# Fitting a nanobody to the helices and strands of a DUF3887 protein

The surface this nanobody covers has two parts: a helical region, and a set of beta strands beside it. Both mix hydrophobic and charged side chains. They belong to the target, a DUF3887 domain-containing protein from Bacillaceae.

Target sequence: MLLLLLSACGGTKVDEETSEKMIQQAEGVVQLLNDQQYEELVETFDSTLKKELTEERLKEIEPILEESGDLEKFEKSSVEEKDGHYIVVLVAKHANDQRIFTVTINKSNQVSGLFVK

Starting nanobody: QVQLVESGGGSVQAGGSLRLSCAASGSTSSIKTMGWFRQAPGKEREGVAALSVRSGSGYYADSVKGRFTVSLDNAKNTVYLQMNSLKPEDTALYYCAATNGVVFGTFPDDLYDYWGQGTQVTVSA

Co-folded model of the target and the binder:
């Protein structure tokens, strides 16, 4: 079952080549987050997000992420373009639960936002 | 099962200040992020600020950074938006929003689960 969370409203469809690139980038970001490789993760951020989402603040979500267990695979993905950003939604299977990650990426390929549910 | 009620909107001259309040009620213990959005006439709704409930840390859109401050009173389950140095461009209907997810940066509004009815802010030149 294909996840099309944002395809009905708001965003513009992105070509397949760009979508694959953005999905791969977002998957890498989520892998860094789940592996707690915060120095590398912060290097992917734009300047605004670097100031707001420091390593200290990333530690605040460790208990939340750890409850789901290890990341096993990405099951579904979608990409939209909205307001000059790519919005990548990833449905991830963890050992104990399913998570939804949304990674926003600017036109300079820097992460500008991160959402975990 | 969560209700959000905004207050504190009104009219002010450019350079003035207003403080918006958002009182949360209902099943609020699961809320991890509260945010402020605004919609000006003829424009799409945009994120203004977001606050982590756990840490109290705020995140801001570039257009308001340095002028607006988001804060939380845990005892009252109330989030505030202090708006200083207001400009006519800040005129909009301001919404409080909340989600059970952790949000960093300003995100599209469809990631937020609960919404208030909005409070109008009007800034005269």
């Amino acid at each position: 079952m294909l996840l099309l969370l944002l395809s009905a409203c708001g965003g513009t469809k992105v070509d397949e080549e760009t979508s694959e690139k953005m999905i791969q980038q977002a998957e890498g970001v989520v892998q860094l987050l789940n592996d707690q490789q915060y120095e590398e993760l912060v290097e992917t951020f734009d300047s605004t997000l670097k100031k707001e989402l420091t390593e200290e603040r990333l530690k605040e979500i460790e208990p939340i992420l750890e409850e789901s267990g290890d990341l096993e695979k990405f099951e579904k993905s979608s990409v939209e373009e909205k307001d000059g950003h790519y919005i990548v939604v990833l449905v991830a299977k963890h050992a104990n639960d399913q998570r939804i990650f949304t990674v926003t990426i600017n036109k300079s390929n820097q992460v500008s936002g991160l959402f975990v549910k | 099962q969560v209700q959000l009620v905004e207050s504190g909107g009104g009219s002010v001259q450019a350079g003035g200040s207003l403080r918006l309040s958002c009182a949360a009620s209902g099943s609020t213990s699961s809320i991890k992020t509260m945010g402020w959005f605004r919609q000006a006439p003829g424009k799409e709704r945009e994120g203004v600020a977001a606050l982590s409930v756990r840490s109290g840390s705020g995140y801001y859109a570039d257009s308001v950074k340095g002028r607006f401050t988001v804060s939380l009173d845990n005892a009252k389950n109330t989030v505030y938006l202090q708006m200083n140095s207001l400009k006519p461009e800040d005129t909009a209907l301001y919404y409080c929003a909340a989600t059970n997810g952790v949000v960093f940066g300003t995100f599209p509004d469809d990631l937020y689960d609960y919404w208030g009815q909005g409070t109008q802010v009007t800034v005269s030149a």

Residues are numbered sequentially along each chain, without an antibody numbering scheme. All structures and changes in binding here are computed, and none is measured. Each mutant is built on the running best and compared with it.

## CDR3 and the target's strands

Is the Thr106 to Phe mutant, in CDR3, the better binder?

Prediction: yes, better. Thr106 has no steady contact, whereas Phe lies against the target's Asp83, His85, Thr104 and Ser112 and forms a backbone hydrogen bond with Ser112. The broad ring probably covers strand surface that threonine cannot reach. This mutant becomes the running best.

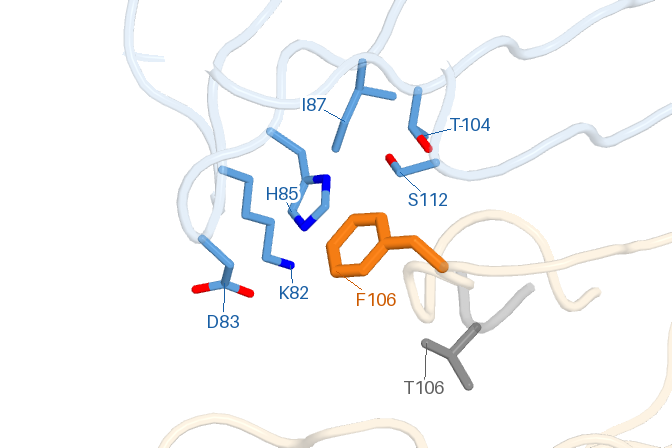
Binder Thr106 to Phe near target Asp83, His85, Thr104 and Ser112, with the old side chain gray, the new one orange and target residues blue. These views use one predicted model apiece and draw its polar contacts as dashes; the text goes by what most predictions agree on, which may be fewer bonds.

Would Phe106 to Leu with Asp109 to Gly, both in CDR3, compromise the binder's hold?

Prediction: yes, the hold likely loosens. Leucine keeps none of the ring's steady contacts, and glycine gives up Asp109's salt bridge to the target's Lys82. Either loss could be responsible, and the pair is dropped.

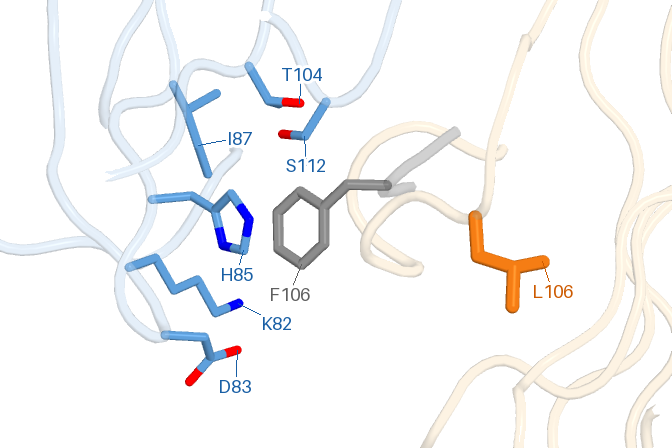
Binder Phe106 to Leu near target Asp83, His85, Thr104 and Ser112.

Do the CDR3 substitutions Thr99 to His and Asp113 to Arg strengthen binding?

Prediction: no, binding gets much weaker. Thr99 only grazes the target's Phe115 and Lys117, while Asp113 forms a salt bridge with that lysine. The mutant has no reliable modelled placement. Arginine could repel the lysine, but the bulkier histidine may also contribute.

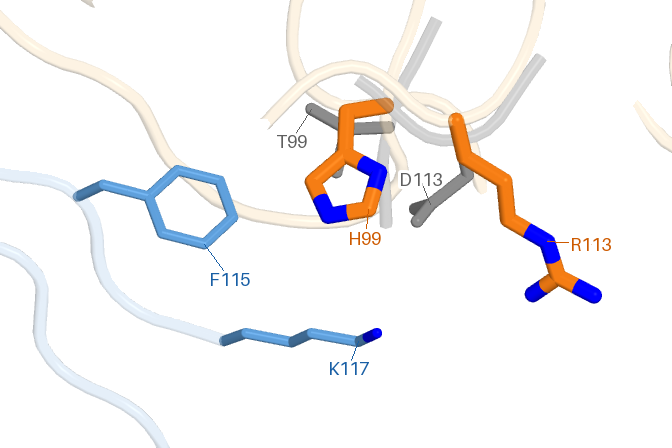
Binder Thr99 to His and Asp113 to Arg near target Phe115 and Lys117.

Does Val103 to Ile with Phe106 to Gly make a better binder?

Prediction: no, far worse. In the running best, Val103 rests on the target's Phe115 and Phe106 covers the nearby strands. The mutant cannot be positioned with confidence. Removing the ring is the likelier cause, although the isoleucine is not tested separately.

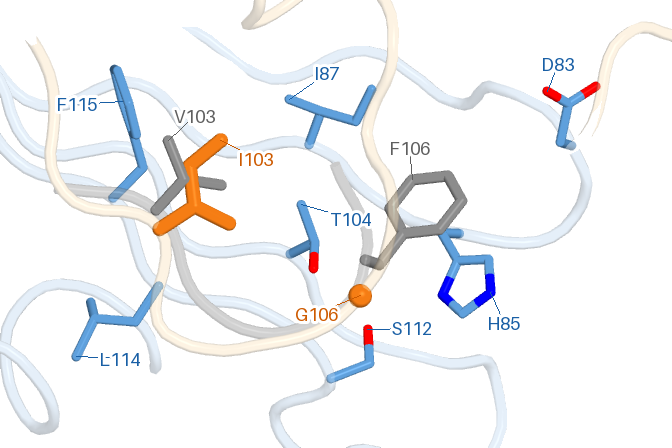
Binder Val103 to Ile and Phe106 to Gly near target His85, Thr104, Ser112 and Phe115.

Would Phe104 to Tyr with Pro108 to Leu, again in CDR3, weaken the hold?

Prediction: unlikely; the hold probably tightens. Like Phe, Tyr104 sits against the target's helical Leu53 and Ile61 and keeps a backbone hydrogen bond to Leu114. Leu108 meets the target's Ile87, as proline does. These unchanged partners do not explain the gain or show which substitution supplies it. Both join the running best.

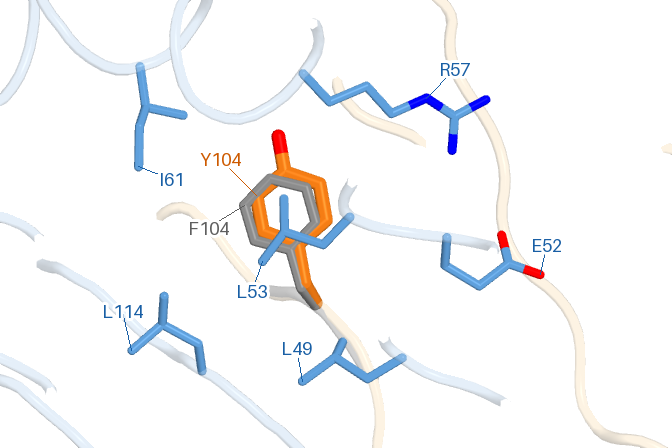
Binder Phe104 to Tyr near target Leu53, Arg57, Ile61 and Leu114.

## Around the target's Phe115 and Lys117

Does Gly101 to Ser, in CDR3, strengthen the binder's grip?

Prediction: no, it weakens. Glycine just brushes the target's Phe115, Val116 and Lys117. Serine presses on Lys117, and binder Asp110 gains a salt bridge to target Lys82, but binder Val102 loses contact with target Ile61. Even a small side chain may shift the loop here, so glycine stays.

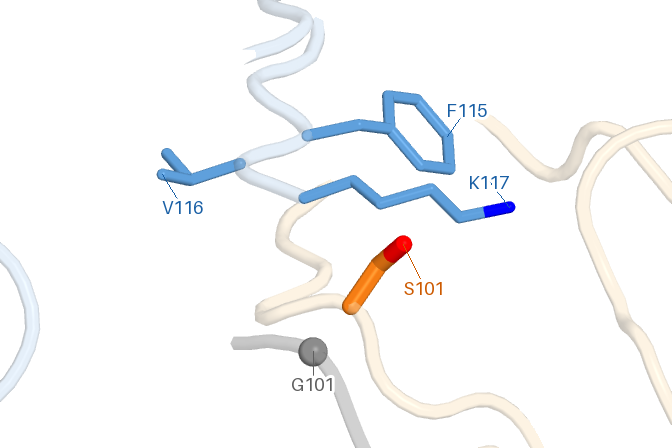
Binder Gly101 to Ser beside target Phe115, Val116 and Lys117.

Is the mutant with Lys32 to Leu in CDR1 and Asp113 to Trp the better binder?

Prediction: no, worse. Lys32 rests on the target's Ile64, which leucine hardly reaches, although binder Arg54 picks up that contact. Tryptophan lies against the target's Lys117 but cannot replace aspartate's salt bridge. Both changes plausibly cost something.

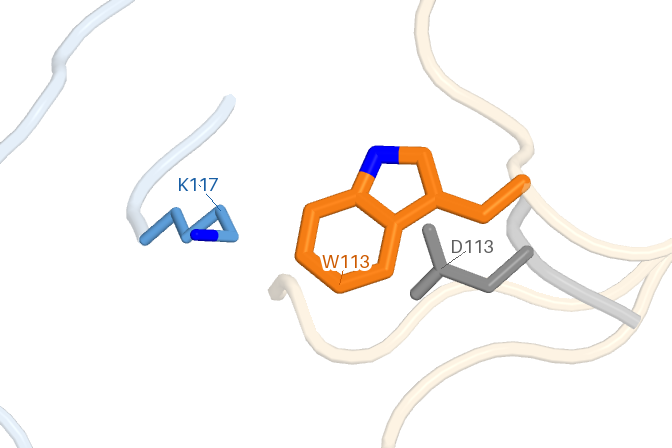
Binder Asp113 to Trp beside target Lys117.

Would Tyr59 to Pro in CDR2, together with Val103 to Asn, compromise the hold?

Prediction: unlikely; it probably stays about the same. Position 59 still touches the target's Glu52, and position 103 still touches its Phe115. Both positions appear tolerant, at least in this combination, but neither substitution is kept.

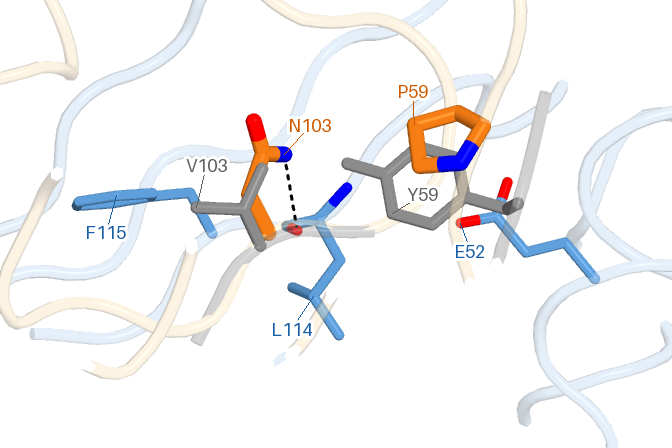
Binder Tyr59 to Pro and Val103 to Asn near target Glu52, Leu114 and Phe115.

Does Gly101 to Ile improve binding?

Prediction: no, binding is much weaker. Glycine's light contact with the target's Phe115, Val116 and Lys117 gives way to a complex with no dependable arrangement. A branched side chain may not fit, or the loop may need backbone angles that glycine adopts most easily.

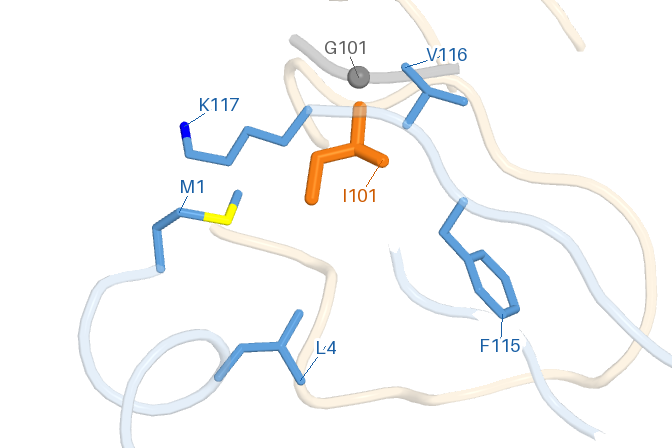
Binder Gly101 to Ile near target Phe115, Val116 and Lys117.

## The hydrophobic patches under CDR3

Is Tyr104 to Glu an improvement?

Prediction: no, it is far worse. Glutamate retains the contact with the target's Leu53 and the backbone bond to Leu114, and even adds a salt bridge to the target's Arg57. However, it loses Ile61. The ion pair apparently cannot compensate for replacing a ring with a charge among hydrophobic side chains.

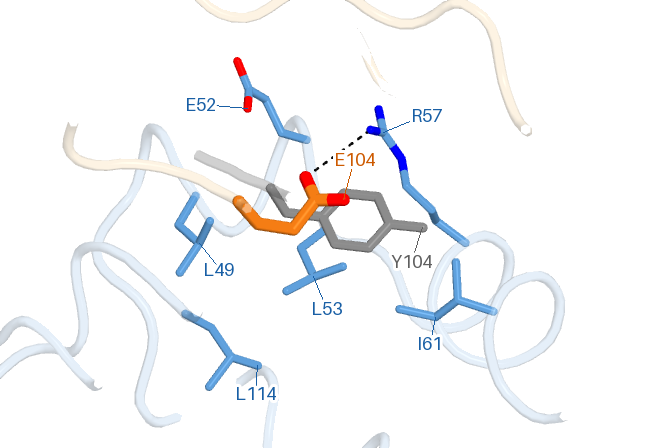
Binder Tyr104 to Glu near target Leu53, Arg57, Ile61 and Leu114.

Would Leu108 to Gly loosen the hold?

Prediction: yes, severely. Leucine leans on the target's Ile87, while glycine makes no lasting contact. Proline also reaches Ile87, which suggests that this spot needs a nonpolar side chain to cover it. Glycine may make the loop floppier too.

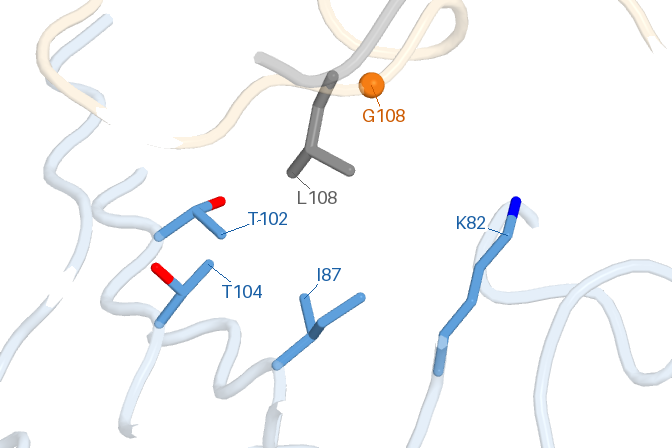
Binder Leu108 to Gly near target Lys82, Ile87, Thr102 and Thr104.

Does Val102 to Ile, in CDR3, strengthen binding?

Prediction: no, it stays roughly where it is. Isoleucine keeps valine's contact with the target's Ile61 and its backbone hydrogen bond to Val116, and extends to Ile64. Meanwhile, binder Tyr104 loses Ile61, so gain and loss may cancel. The running best keeps valine.

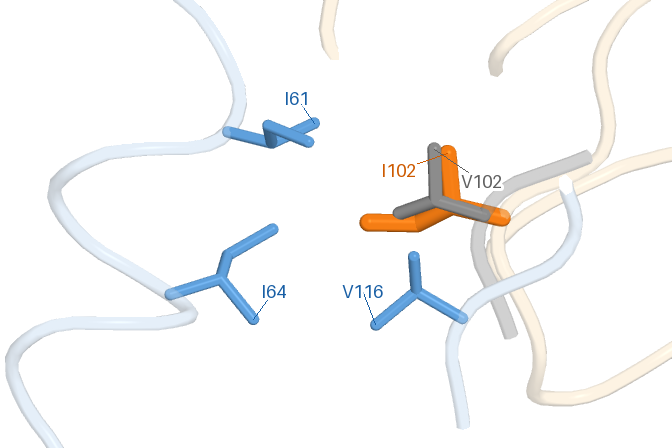
Binder Val102 to Ile near target Ile61, Ile64 and Val116.

Is the Gly101 to Arg mutant the better binder?

Prediction: no, far worse, and its placement is uncertain. Arginine brings length and positive charge to where glycine skims the target's Phe115, Val116 and Lys117. Repulsion is possible, but uncharged serine and isoleucine also fare poorly, pointing to space or backbone shape as the shared problem.

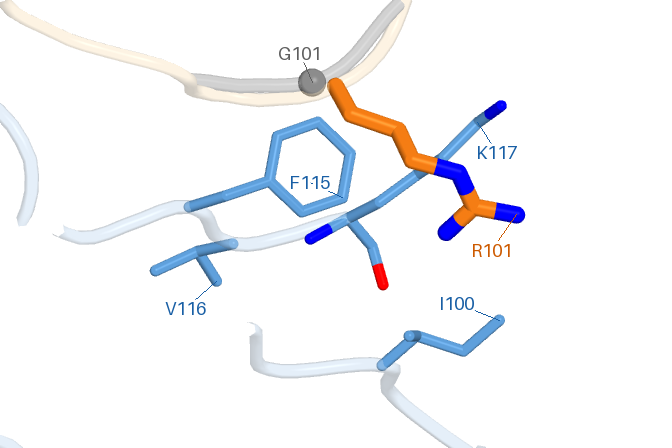
Binder Gly101 to Arg, overlaid on the running best's pose, near target Phe115, Val116 and Lys117.

## CDR2, CDR3 and the target's helices

Would Ser57 to Ile, in CDR2, compromise the hold?

Prediction: yes, likely so. The binder's serine both touches the target's Arg57 and hydrogen bonds to it. Isoleucine keeps only the touch. A polar side chain probably suits this charged neighbor better, and serine is retained.

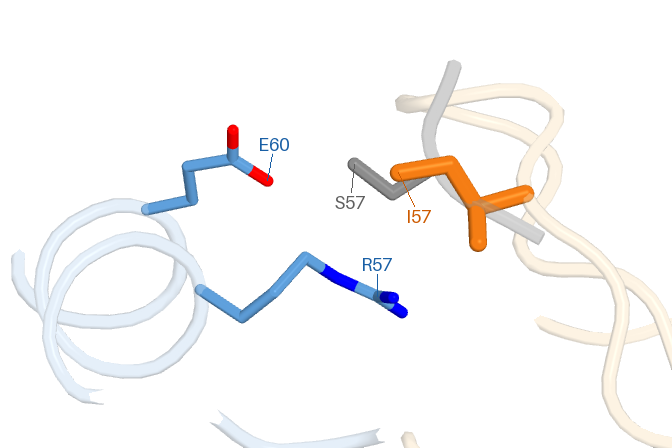
Binder Ser57 to Ile near target Arg57 and Glu60.

Does Ser55 to Ile in CDR2, combined with Tyr104 to Ser, tighten the grip?

Prediction: no, it weakens. Ile55 trades serine's hydrogen bond to the target's Glu60 for contact with Leu53 and a backbone hydrogen bond to the target's Arg57. Ser104 keeps the target's Leu53 and Leu114 but, like glutamate, misses Ile61. That fits a preference for a ring at 104, though the two effects cannot be separated.

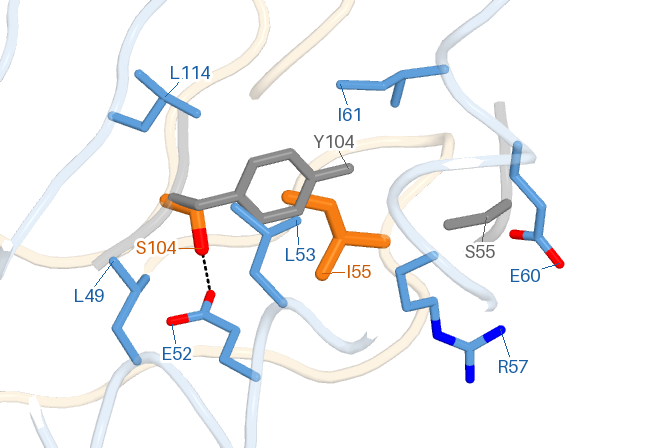
Binder Ser55 to Ile and Tyr104 to Ser near target Leu53, Arg57, Glu60 and Ile61.

Do the CDR3 substitutions Gly105 to Val and Phe106 to Thr give a better binder?

Prediction: no, a worse one. Glycine only skims the target, whereas Val105 settles against its Leu49 and Glu52; binder Tyr59 loses Glu52. Thr106 gives up the ring's packing on the target's His85 and Thr104, along with the backbone bond to Ser112. Undoing the earlier Phe substitution could be reason enough, so valine's own effect is unclear.

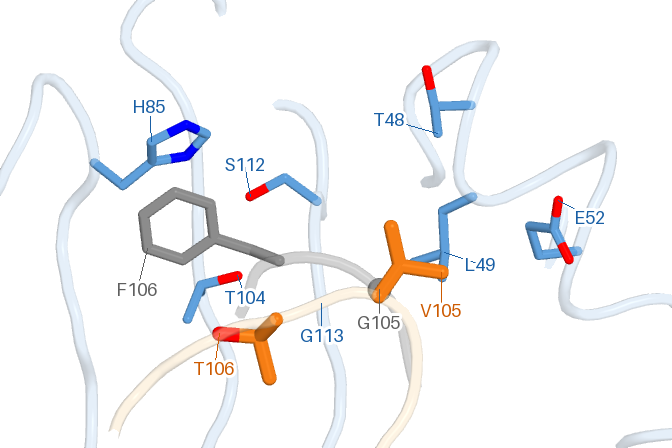
Binder Gly105 to Val and Phe106 to Thr near target Leu49, Glu52, His85, Thr104 and Ser112.

Would Val102 to Leu weaken the hold?

Prediction: unlikely; the hold probably tightens. Leucine preserves the contact with the target's Ile61 and the backbone bond to Val116, and adds Glu60 and Ile64. Unlike isoleucine, it does not cost binder Tyr104 its Ile61 contact, perhaps because it branches farther from the backbone. Elsewhere, binder Phe106 shifts from the target's His85 to Thr102 and Gly113, and binder Ser57 loses its hydrogen bond. Leu102 enters the running best.

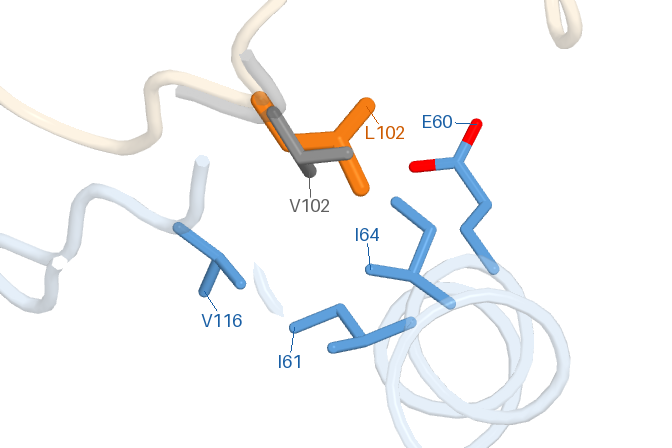
Binder Val102 to Leu near target Glu60, Ile61, Ile64 and Val116.

Does Ser57 to Asn, with Leu111 to Asn in CDR3, strengthen binding?

Prediction: yes, it does. Binder Asn57 restores a hydrogen bond to the target's Arg57, and Asn111 lies against the target's Phe115, as leucine does. Binder Arg54 gains target Ile64 and binder Phe106 regains target His85, while binder Ser52, Ser55 and Tyr104 lose hydrogen bonds to target Glu60. The restored bond may help, but neither substitution can be credited alone. Both are kept.

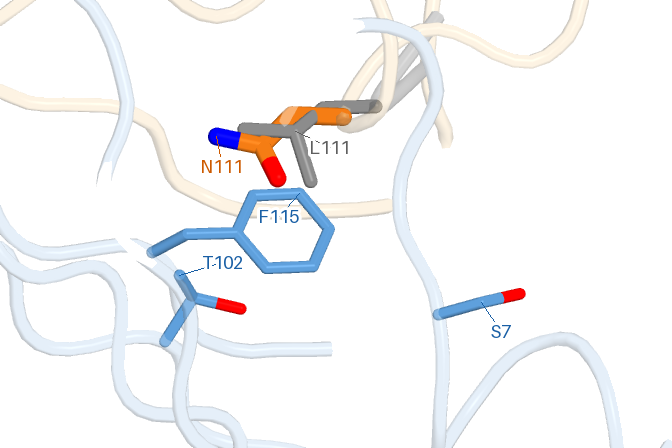
Binder Leu111 to Asn near target Ser7, Thr102 and Phe115.

## The whole interface

That last mutant is the overall best, predicted to bind far better than the start, with a confidently modelled interface. It carries Ser57 to Asn, Val102 to Leu, Phe104 to Tyr, Thr106 to Phe, Pro108 to Leu and Leu111 to Asn.

Final nanobody: QVQLVESGGGSVQAGGSLRLSCAASGSTSSIKTMGWFRQAPGKEREGVAALSVRSGNGYYADSVKGRFTVSLDNAKNTVYLQMNSLKPEDTALYYCAATNGLVYGFFLDDNYDYWGQGTQVTVSA

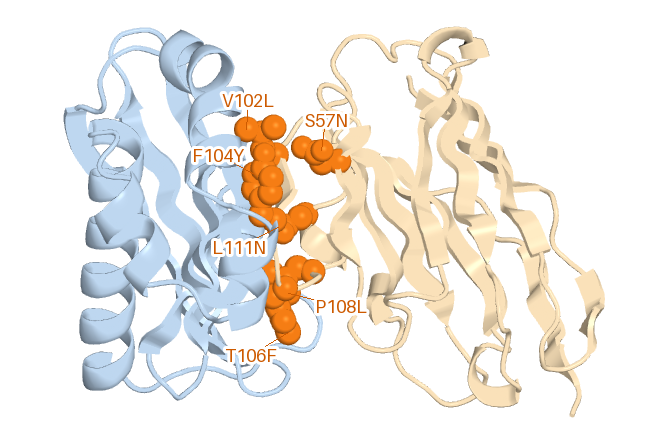
The final complex, with the target pale blue, the binder pale orange and side chains that differ from the start as orange spheres.

The predictions favor a CDR3 that spans helices and strands, with backbone hydrogen bonds from binder positions 102, 104 and 106 to the target's Val116, Leu114 and Ser112. On the helical side, they favor leucine at 102 against the target's Ile61 and Ile64, and an aromatic ring at 104 against its Leu53 and Ile61. On the strands, they favor phenylalanine at 106 over the target's His85, Thr104 and Ser112, and a nonpolar side chain at 108 on its Ile87.

Around that core, the predictions lean toward a polar residue at binder position 57, facing the target's Arg57. Keeping binder Asp109 and Asp113 opposite the target's Lys82 and Lys117 also looks sensible, though both are changed only in double mutants. The substitutions to avoid, on this computed evidence, are those that add a side chain at binder position 101, put a negative charge at 104, shrink 106 or strip 108 down to glycine.